Biochemist: The target is probable endonuclease 4 (nfo) from Persephonella marina: MVKIGAHVSSSKSLDLVFDRGREIGADTIQFFLSSPRSWHWKERSDEEKELFIQKRRETGISPVIAHSSYLFNLASSDPVLRKKSINGVIRELKLCEELKIDYYVIHAGKSKGLKESEAVKNIIDSVKEIFSKVKLKHTFFLYETLAGQKGEIGKTTDELAQLMEPFKKENTGVCVDTCHIYSAGYKINDEEGFYSYRSELSKKIGLENVKVIHCNDSKTPFNSKRDRHEHIGEGSIGYKGFEFFLNDEYFRRLPFILETPKTADWDIKNMERLRRLIRTAPVAQ

The starting binder is a 124-residue nanobody: DVQLVESGGGLVQPGGSLRLSCVASGFTFSYHYMGWVRQAPGKGLEWVSDISSGGSTGYADSVKGRFAISRDNAKNTLYLQMNRLKPEDTAVYYCAKDLYYNPLTGYFEYLDYAGQGTQVTVSS

A model of the two together, with the target as the first chain:
């Protein structure tokens, strides 16, 4: 019922993400479409694309999520970097549509010396240009919540609401990362803090626009503005924060994706830890 | 077609040196992040080193100070100079195109293509 999975390697051939997902017992997967630190785009053969679609069907792994390259900055005041970023997102989204990938998760941008209002405007203008050249029929474009490291746009629900406003009729939404929001000042491991955040999302974003949960504990304390992922239950968030998300009437229906350290068999261990936190409903009498 | 052909492996005594080469074809070598990965018998794939198109290098802690990665873009060739070799360096060494090893997760997030490899054996 609850879909739990992890970010997996897309090395060699994209179809292998399904084999890697099965190997760790994932219900849902996330991966990069190409190297996240290279501007060079690899064209994929028709044979590779067909094999991807076949293995998706055969394994039943769903939803399928792509993460954008780390090089993109849709807020950039450097016109060369911004244009390269726009073109990169267009190429990634077109492949997502060809492969019927359900969600495309992106870090909206960094201000890099701009006022936050100017950075938000630049991101919106960039996304308008992207949507003028790509029509999303299946894939949802998701802004990820960010920790608030210097210049990051998307650390608050207010910022995300502004980014989404012009795109109400487009396939857009939000990915919530538990480590990022905890570091950004949302105390989700406390019952009052969790429900306060949930209410804020509902009011400012609309709960139905949250489509993916990145499920990561934090090596750094509450409100640190640092992005350091940790194994489930071993960081500052602890089990309680994940229990709230996993047992919420809405969030439990979303895919939960681990981006935790992967040495040894830690994806398997972390997924098991999450599954143990899922409470069964009382038997109806 | 992308081809990566490794050479320069062999048997060497502890404390010895080897220089691995990888000749690349089928793509514009100078545009790409390149690296070396290795696999010891019965073990998983291990990141050894990488080098950006601009020459910036990274090394695994286990080889830092002993190994040196370099590239010759005019010859489409990647190199790994291995000094002060230890028995634990015994592995098949693979040349890798568009490698991204994430040191924070300890995971190969992306690897486009790897060659067939060259065997390095360090034994007395």
């Amino acid at each position: 019922m609850v879909k739990i999975g992890a970010h997996v390697s897309s090395s060699k051939s994209l179809d292998l993400v399904f084999d890697r997902g099965r190997e760790i017992g994932a219900d849902t997967i996330q991966f990069f479409l190409s190297s996240p630190r290279s501007w060079h785009w690899k064209e994929r053969s028709d044979e590779e694309k067909e094999l991807f679609i076949q293995k998706r069907r055969e394994t039943g792994i769903s939803p399928v999520i792509a993460h954008s390259s780390y090089l993109f900055n849709l807020a950039s005041s450097d016109p060369v970097l911004r244009k390269k970023s726009i073109n990169g997102v267009i190429r990634e989204l077109k492949l997502c549509e060809e492969l019927k990938i359900d969600y495309y998760v992106i870090h909206a941008g960094k201000s890099k010396g701009l006022k936050e209002s100017e950075a938000v405007k630049n991101i919106i203008d960039s996304v308008k240009e992207i949507f003028s050249k790509v029509k999303l029929k299946h894939t949802f474009f998701l802004y990820e919540t960010l920790a608030g490291q210097k210049g990051e746009i998307g650390k608050t629900t207010d910022e995300l609401a502004q980014l989404m406003e012009p795109f109400k009729k487009e396939n857009t939404g939000v990915c919530v990362d538990t480590c990022h929001i905890y570091s950004a000042g949302y105390k989700i491991n406390d019952e009052e803090g969790f429900y306060s955040y949930r209410s804020e999302l509902s009011k400012k974003i609309g709960l139905e626009n949250v489509k993916v949960i990145h499920c990561n504990d934090s090596k750094t304390p509450f409100n640190s503005k640092r992005d350091r992922h940790e194994h489930i239950g071993e960081g500052s968030i602890g089990y309680k924060g994940f229990e709230f998300f996993l047992n919420d009437e809405y969030f439990r229906r979303l895919p939960f994706i681990l981006e935790t350290p992967k040495t040894a068999d830690w994806d398997i261990k972390n997924m098991e830890r999450l599954r143990r936190l899922i409470r069964t409903a009382p038997v109806a009498q | 077609d992308v081809q990566l052909v490794e050479s320069g492996g062999g048997l060497v005594q502890p404390g010895g040196s080897l220089r691995l080469s990888c000749v690349a074809s089928g793509f514009t070598f100078s545009y790409h992040y390149m690296g070396w990965v290795r696999q010891a018998p019965g073990k998983g794939l291990e990141w050894v080193s990488d080098i950006s198109s601009g020459g910036s290098t990274g090394y695994a802690d286990s080889v830092k100070g002993r190994f040196a990665i370099s590239r010759d873009n005019a010859k489409n060739t990647l190199y790994l100079q291995m000094n002060r070799l230890k028995p634990e360096d015994t592995a098949v060494y693979y040349c890798a195109k568009d490698l991204y090893y994430n040191p924070l997760t300890g995971y190969f997030e992306y690897l486009d293509y790897a060659g067939q490899g060259t065997q390095v054996t360090v034994s007395s």

How does it sit on the target?

Structural biologist: It has no reliably predicted position. All structures and outcomes here are computed, with nothing measured in a lab. Numbering runs sequentially along each chain, without an antibody scheme.

Biochemist: Does D98Q/L99D, in the binder's CDR3 loop, improve predicted binding?

Structural biologist: Asp98 and Leu99 have no assignable contacts to begin with. And no, it makes predicted binding worse. The variant cannot be placed reliably either, so contacts offer no explanation.

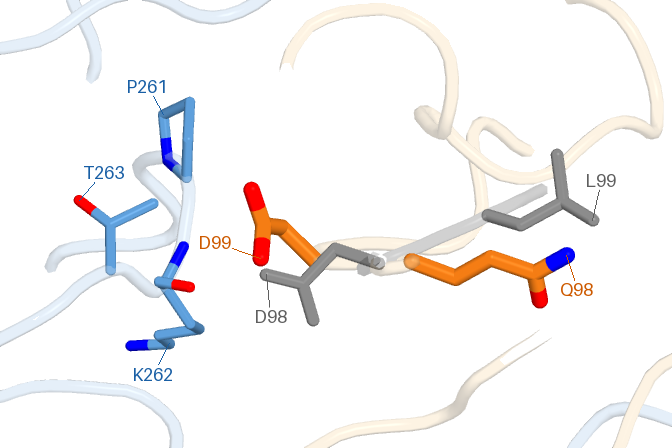
D98Q/L99D near target Pro261, Lys262 and Thr263, with the old binder overlaid on the new pose, old side chains gray, new ones orange and target residues blue. Only one of the repeated predictions is pictured each time, with dashes for its possible hydrogen bonds; the discussion ignores those that don't recur across predictions.

Biochemist: Binder Leu111 also has no clear partner. Is modelled binding worse or better with L111S?

Structural biologist: Worse. Serine removes hydrophobic surface, but the position remains too uncertain to say whether that is why.

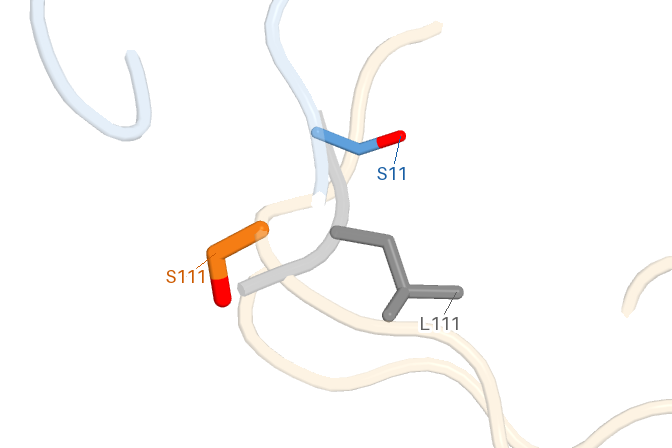
L111S with target Ser11.

Biochemist: Would the binder be expected to bind better or worse after Y107Q/D112R, two more positions without defined contacts?

Structural biologist: Worse, apparently. It loses a ring and reverses a charge, with no dependable pose to interpret either change. The start remains the best design so far.

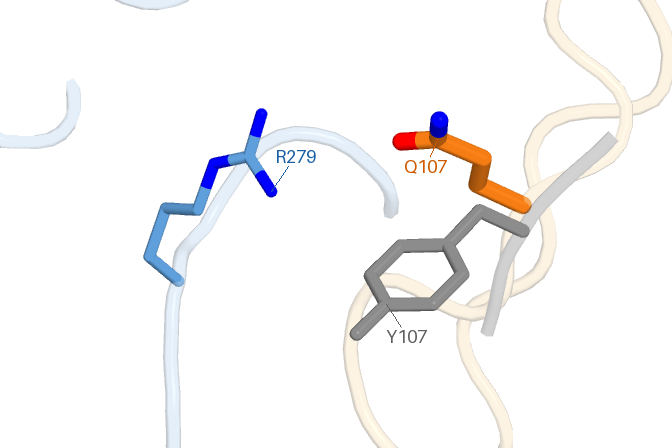
Y107Q near target Arg279, with the old binder overlaid on the new pose.

Biochemist: Back to the unplaced Asp98 and Leu99. What happens to affinity when D98E/L99P is introduced into the binder?

Structural biologist: Predicted affinity rises, and both changes carry forward. A defined pose appears, with Glu98 hydrogen-bonding to target Ser38 and the Pro99 backbone to target Arg37. Glutamate's longer reach may help, as may proline's stiffening of the loop, but their contributions cannot be separated.

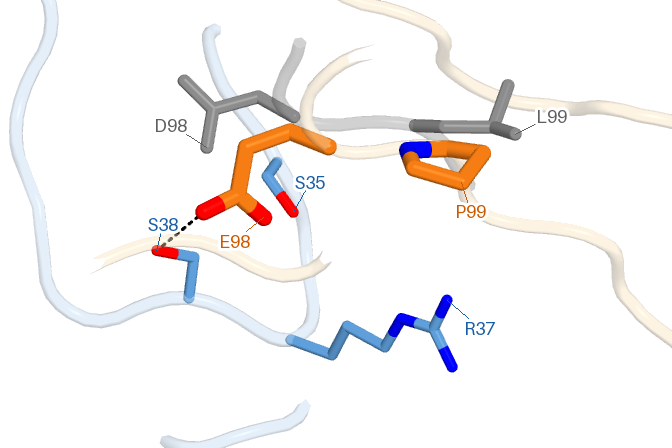
D98E/L99P with target Ser35, Arg37 and Ser38.

Biochemist: Does P99L/T105E improve on that?

Structural biologist: Binder Pro99 has its bond to target Arg37, while binder Thr105 pairs backbone to backbone with target Lys262. No, replacing them makes predicted binding far worse, and the pose becomes uncertain. Either a looser loop or the added charge could be responsible.

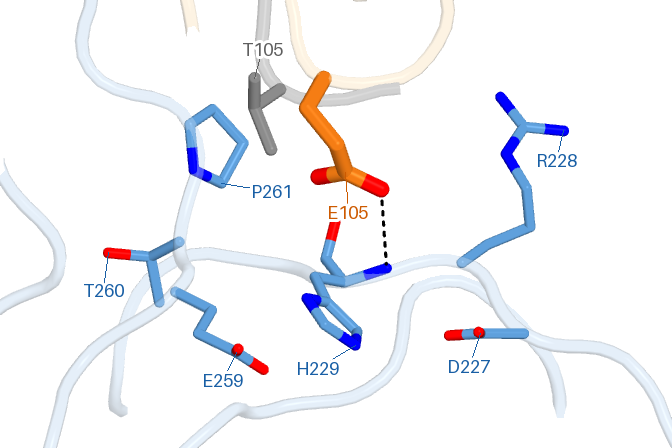
T105E with target Asp227 to His229 and Glu259 to Pro261.

Biochemist: With those same backbone bonds at stake, is binding worse or better with P99L/T105A?

Structural biologist: Far worse in the prediction, again without a settled pose. The shared loss of proline is a reasonable suspect, though both variants also lose threonine. The best design so far keeps both residues.

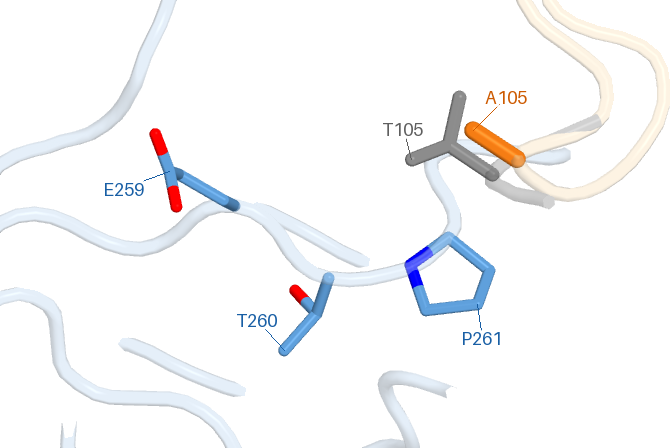
T105A with target Glu259, Thr260 and Pro261.

Biochemist: Binder Phe108 only grazes target Ser9. Would the binder bind better or worse after F108L?

Structural biologist: Better, as modelled, and the change stays. The Leu108 backbone hydrogen-bonds to target Ser9. Elsewhere in the binder, Tyr100 now rests against target Phe32, Glu109 pairs backbones with target Ser10, and Leu111 lies against target Ser11. The smaller side chain may let CDR3 settle along this serine-rich target loop.

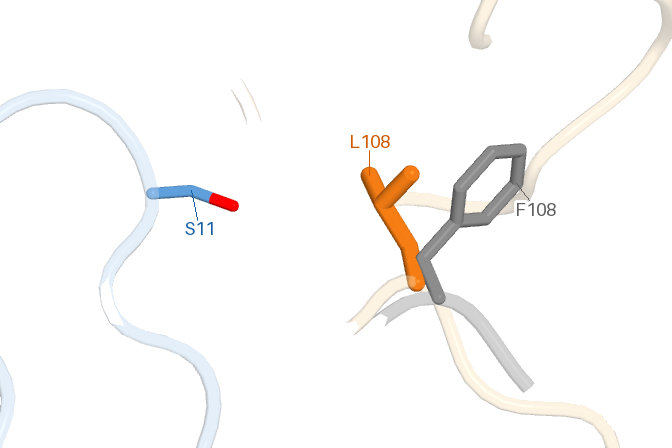
F108L with target Ser11.

Biochemist: What happens to affinity with Y31S/Y110L?

Structural biologist: Binder Tyr31, in CDR1, has no consistent partner, whereas Tyr110 lies against target Ser34 and Ser35. Predicted affinity falls sharply, and the binder loses its defined position. Leucine may be a poor substitute for a flat ring over those small residues, although Y31S could contribute.

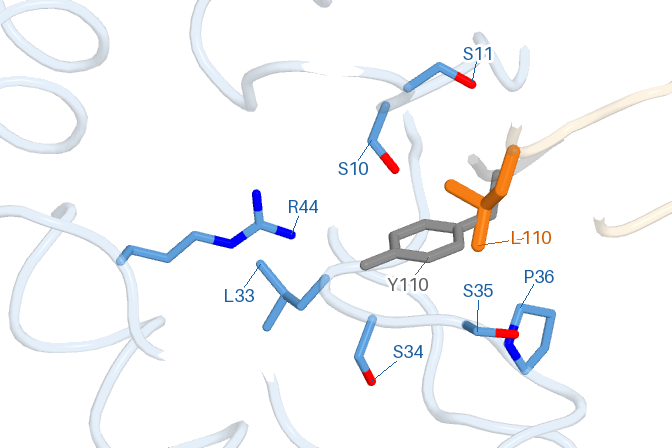
Y110L with target Ser10, Ser11, Leu33 to Pro36 and Arg44.

Biochemist: Binder Asp112 rests against target Lys42 and makes a backbone hydrogen bond to it. Does D112N improve binding?

Structural biologist: No, it makes computed binding far worse, leaving no trustworthy pose. Asparagine is nearly the same size but neutral, which suggests that negative charge beside the lysine matters.

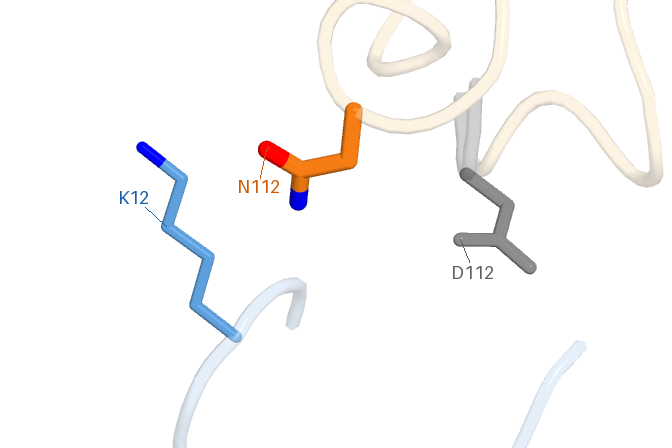
D112N near target Lys12, with the old binder overlaid on the new pose.

Biochemist: Is binding worse or better with D112R, replacing that same partner of target Lys42?

Structural biologist: Far worse, the prediction says, and the placement is again unreliable. Arginine could repel the lysine as well as crowd it. Both replacements fit a preference for an acid, and Asp112 stays.

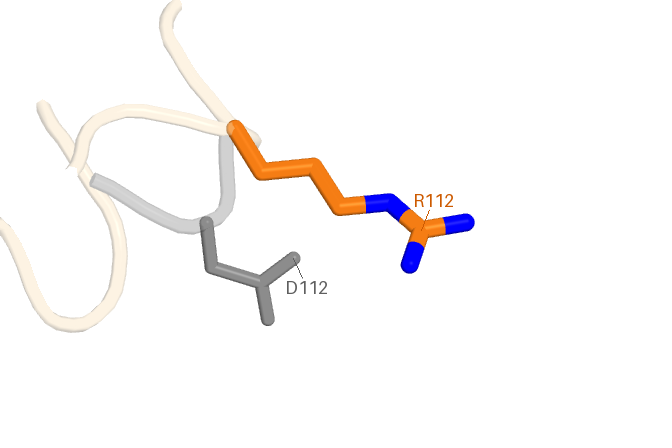
D112R, with the old binder overlaid on the new pose and no target residue near enough to draw.

Biochemist: Binder Tyr100 nestles among target Phe32, Pro36, Arg37 and Tyr70. Would the binder bind better or worse after Y100T?

Structural biologist: Far worse, as modelled. Thr100 still touches target Pro36 and Arg37 and hydrogen-bonds to Ser35, but misses both aromatic partners. Binder Lys97 and Asp112 gain hydrogen bonds to target His40, and binder Thr105 meets target Pro261. However, target Arg37 loses its packing with binder Tyr33, its salt bridge with Asp50 and its bond to the Pro99 backbone. The tyrosine ring probably supports that whole arrangement, and the new contacts do not seem to compensate.

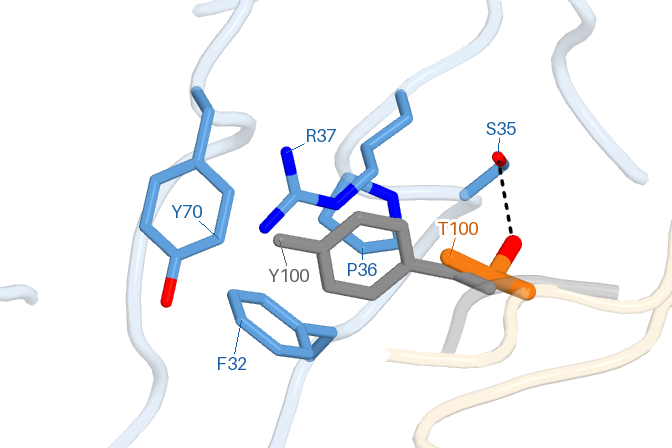
Y100T with target Phe32, Ser35, Pro36, Arg37 and Tyr70.

Biochemist: What happens to affinity when Y31D/L111F is introduced?

Structural biologist: Binder Tyr31 still lacks a steady partner. Binder Leu111 touches target Ser11 and makes backbone hydrogen bonds with both Ser11 and Lys12. Predicted affinity rises greatly, making this the best design so far. Phe111 keeps those contacts and adds packing against target Lys12, while Asp31 gains a backbone hydrogen bond to target His40. A broad ring plausibly suits lysine's long hydrocarbon stem, but either change could account for the gain.

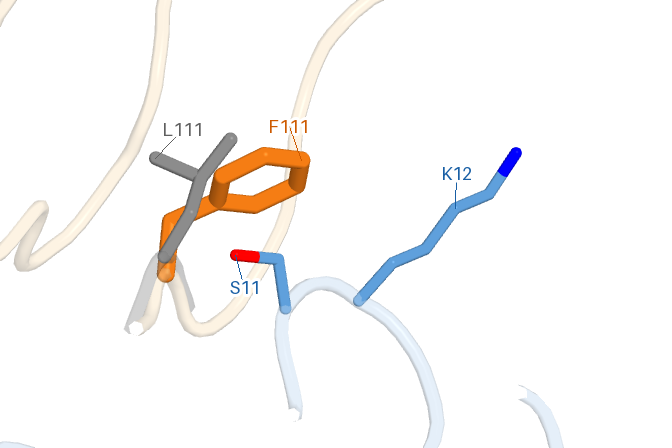
L111F with target Ser11 and Lys12.

Biochemist: So binder Phe111 covers target Ser11 and Lys12, and binder Tyr113 leans on target Lys42. Does F111L/Y113I improve binding?

Structural biologist: No, expected binding is far worse, with no dependable pose, so both rings stay. Each lies against a lysine, a fit that branched side chains may not reproduce. Leu111 allows a defined pose in earlier variants, which hints that losing Tyr113 matters, without isolating it.

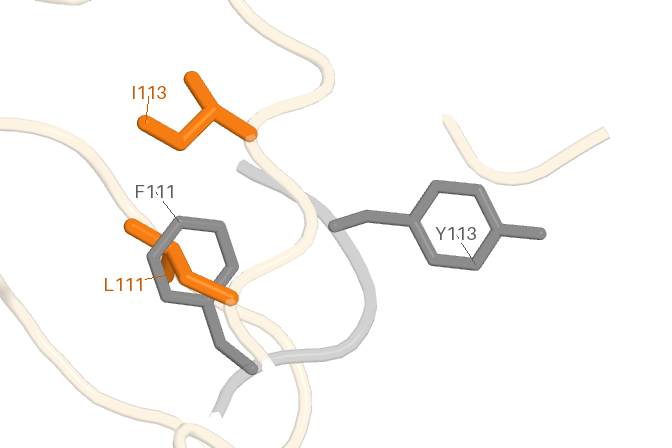
F111L/Y113I, with the old binder overlaid on the new pose and no target residue near enough to draw.

Biochemist: Binder Thr105 has its backbone pairing with target Lys262. Is binding worse or better with T105I?

Structural biologist: Slightly better in the prediction, and the change is kept. Ile105 preserves that bond and adds packing against target Thr260, Pro261 and Lys262. Isoleucine branches like threonine, so it may maintain the backbone shape while offering more nonpolar surface.

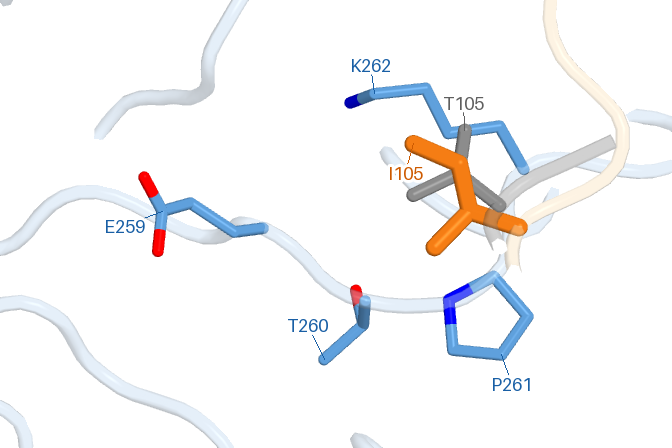
T105I with target Glu259, Thr260, Pro261 and Lys262.

Biochemist: Which design is best overall?

Structural biologist: The one carrying Y31D/D98E/L99P/T105I/F108L/L111F, which has a confidently modelled interface and far better predicted binding than the start: DVQLVESGGGLVQPGGSLRLSCVASGFTFSDHYMGWVRQAPGKGLEWVSDISSGGSTGYADSVKGRFAISRDNAKNTLYLQMNRLKPEDTAVYYCAKEPYYNPLIGYLEYFDYAGQGTQVTVSS

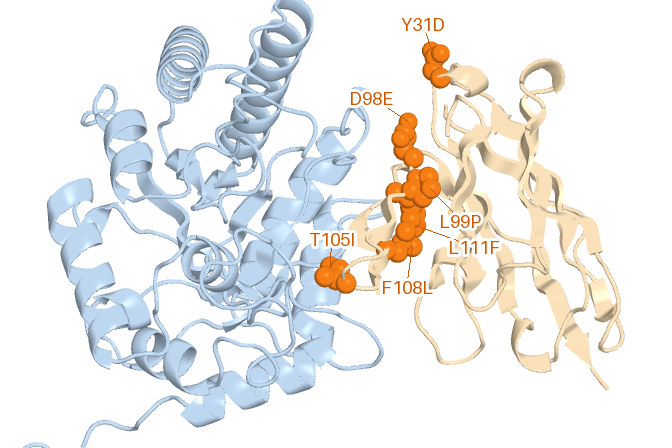
The whole final complex, with the target pale blue, the binder pale orange and side chains that differ from the start as orange spheres.

Biochemist: What does this target want from a binder?

Structural biologist: The predictions favor a CDR3 that lays its backbone along the target's loops. Binder residues 107 to 111 hydrogen-bond along target Ser9 to Lys12, with leucine preferred over phenylalanine at 108. Binder Ile105 adds a little through packing on target Thr260 to Lys262.

They also favor enclosing target Arg37 with binder Tyr33, Asp50, Pro99 and an aromatic Tyr100, and keeping an acidic Asp112 beside target Lys42. Glu98 with Pro99, and Asp31 with Phe111, are supported as pairs in the binder. Its rings at 110, over target Ser34 and Ser35, and at 113, against target Lys42, look worth keeping, though neither is changed alone.

The predictions argue against neutralizing or reversing the binder's charge at 112, shrinking Tyr100 to threonine and, less certainly, giving up Pro99 or trading the rings at 110, 111 and 113 for aliphatic side chains.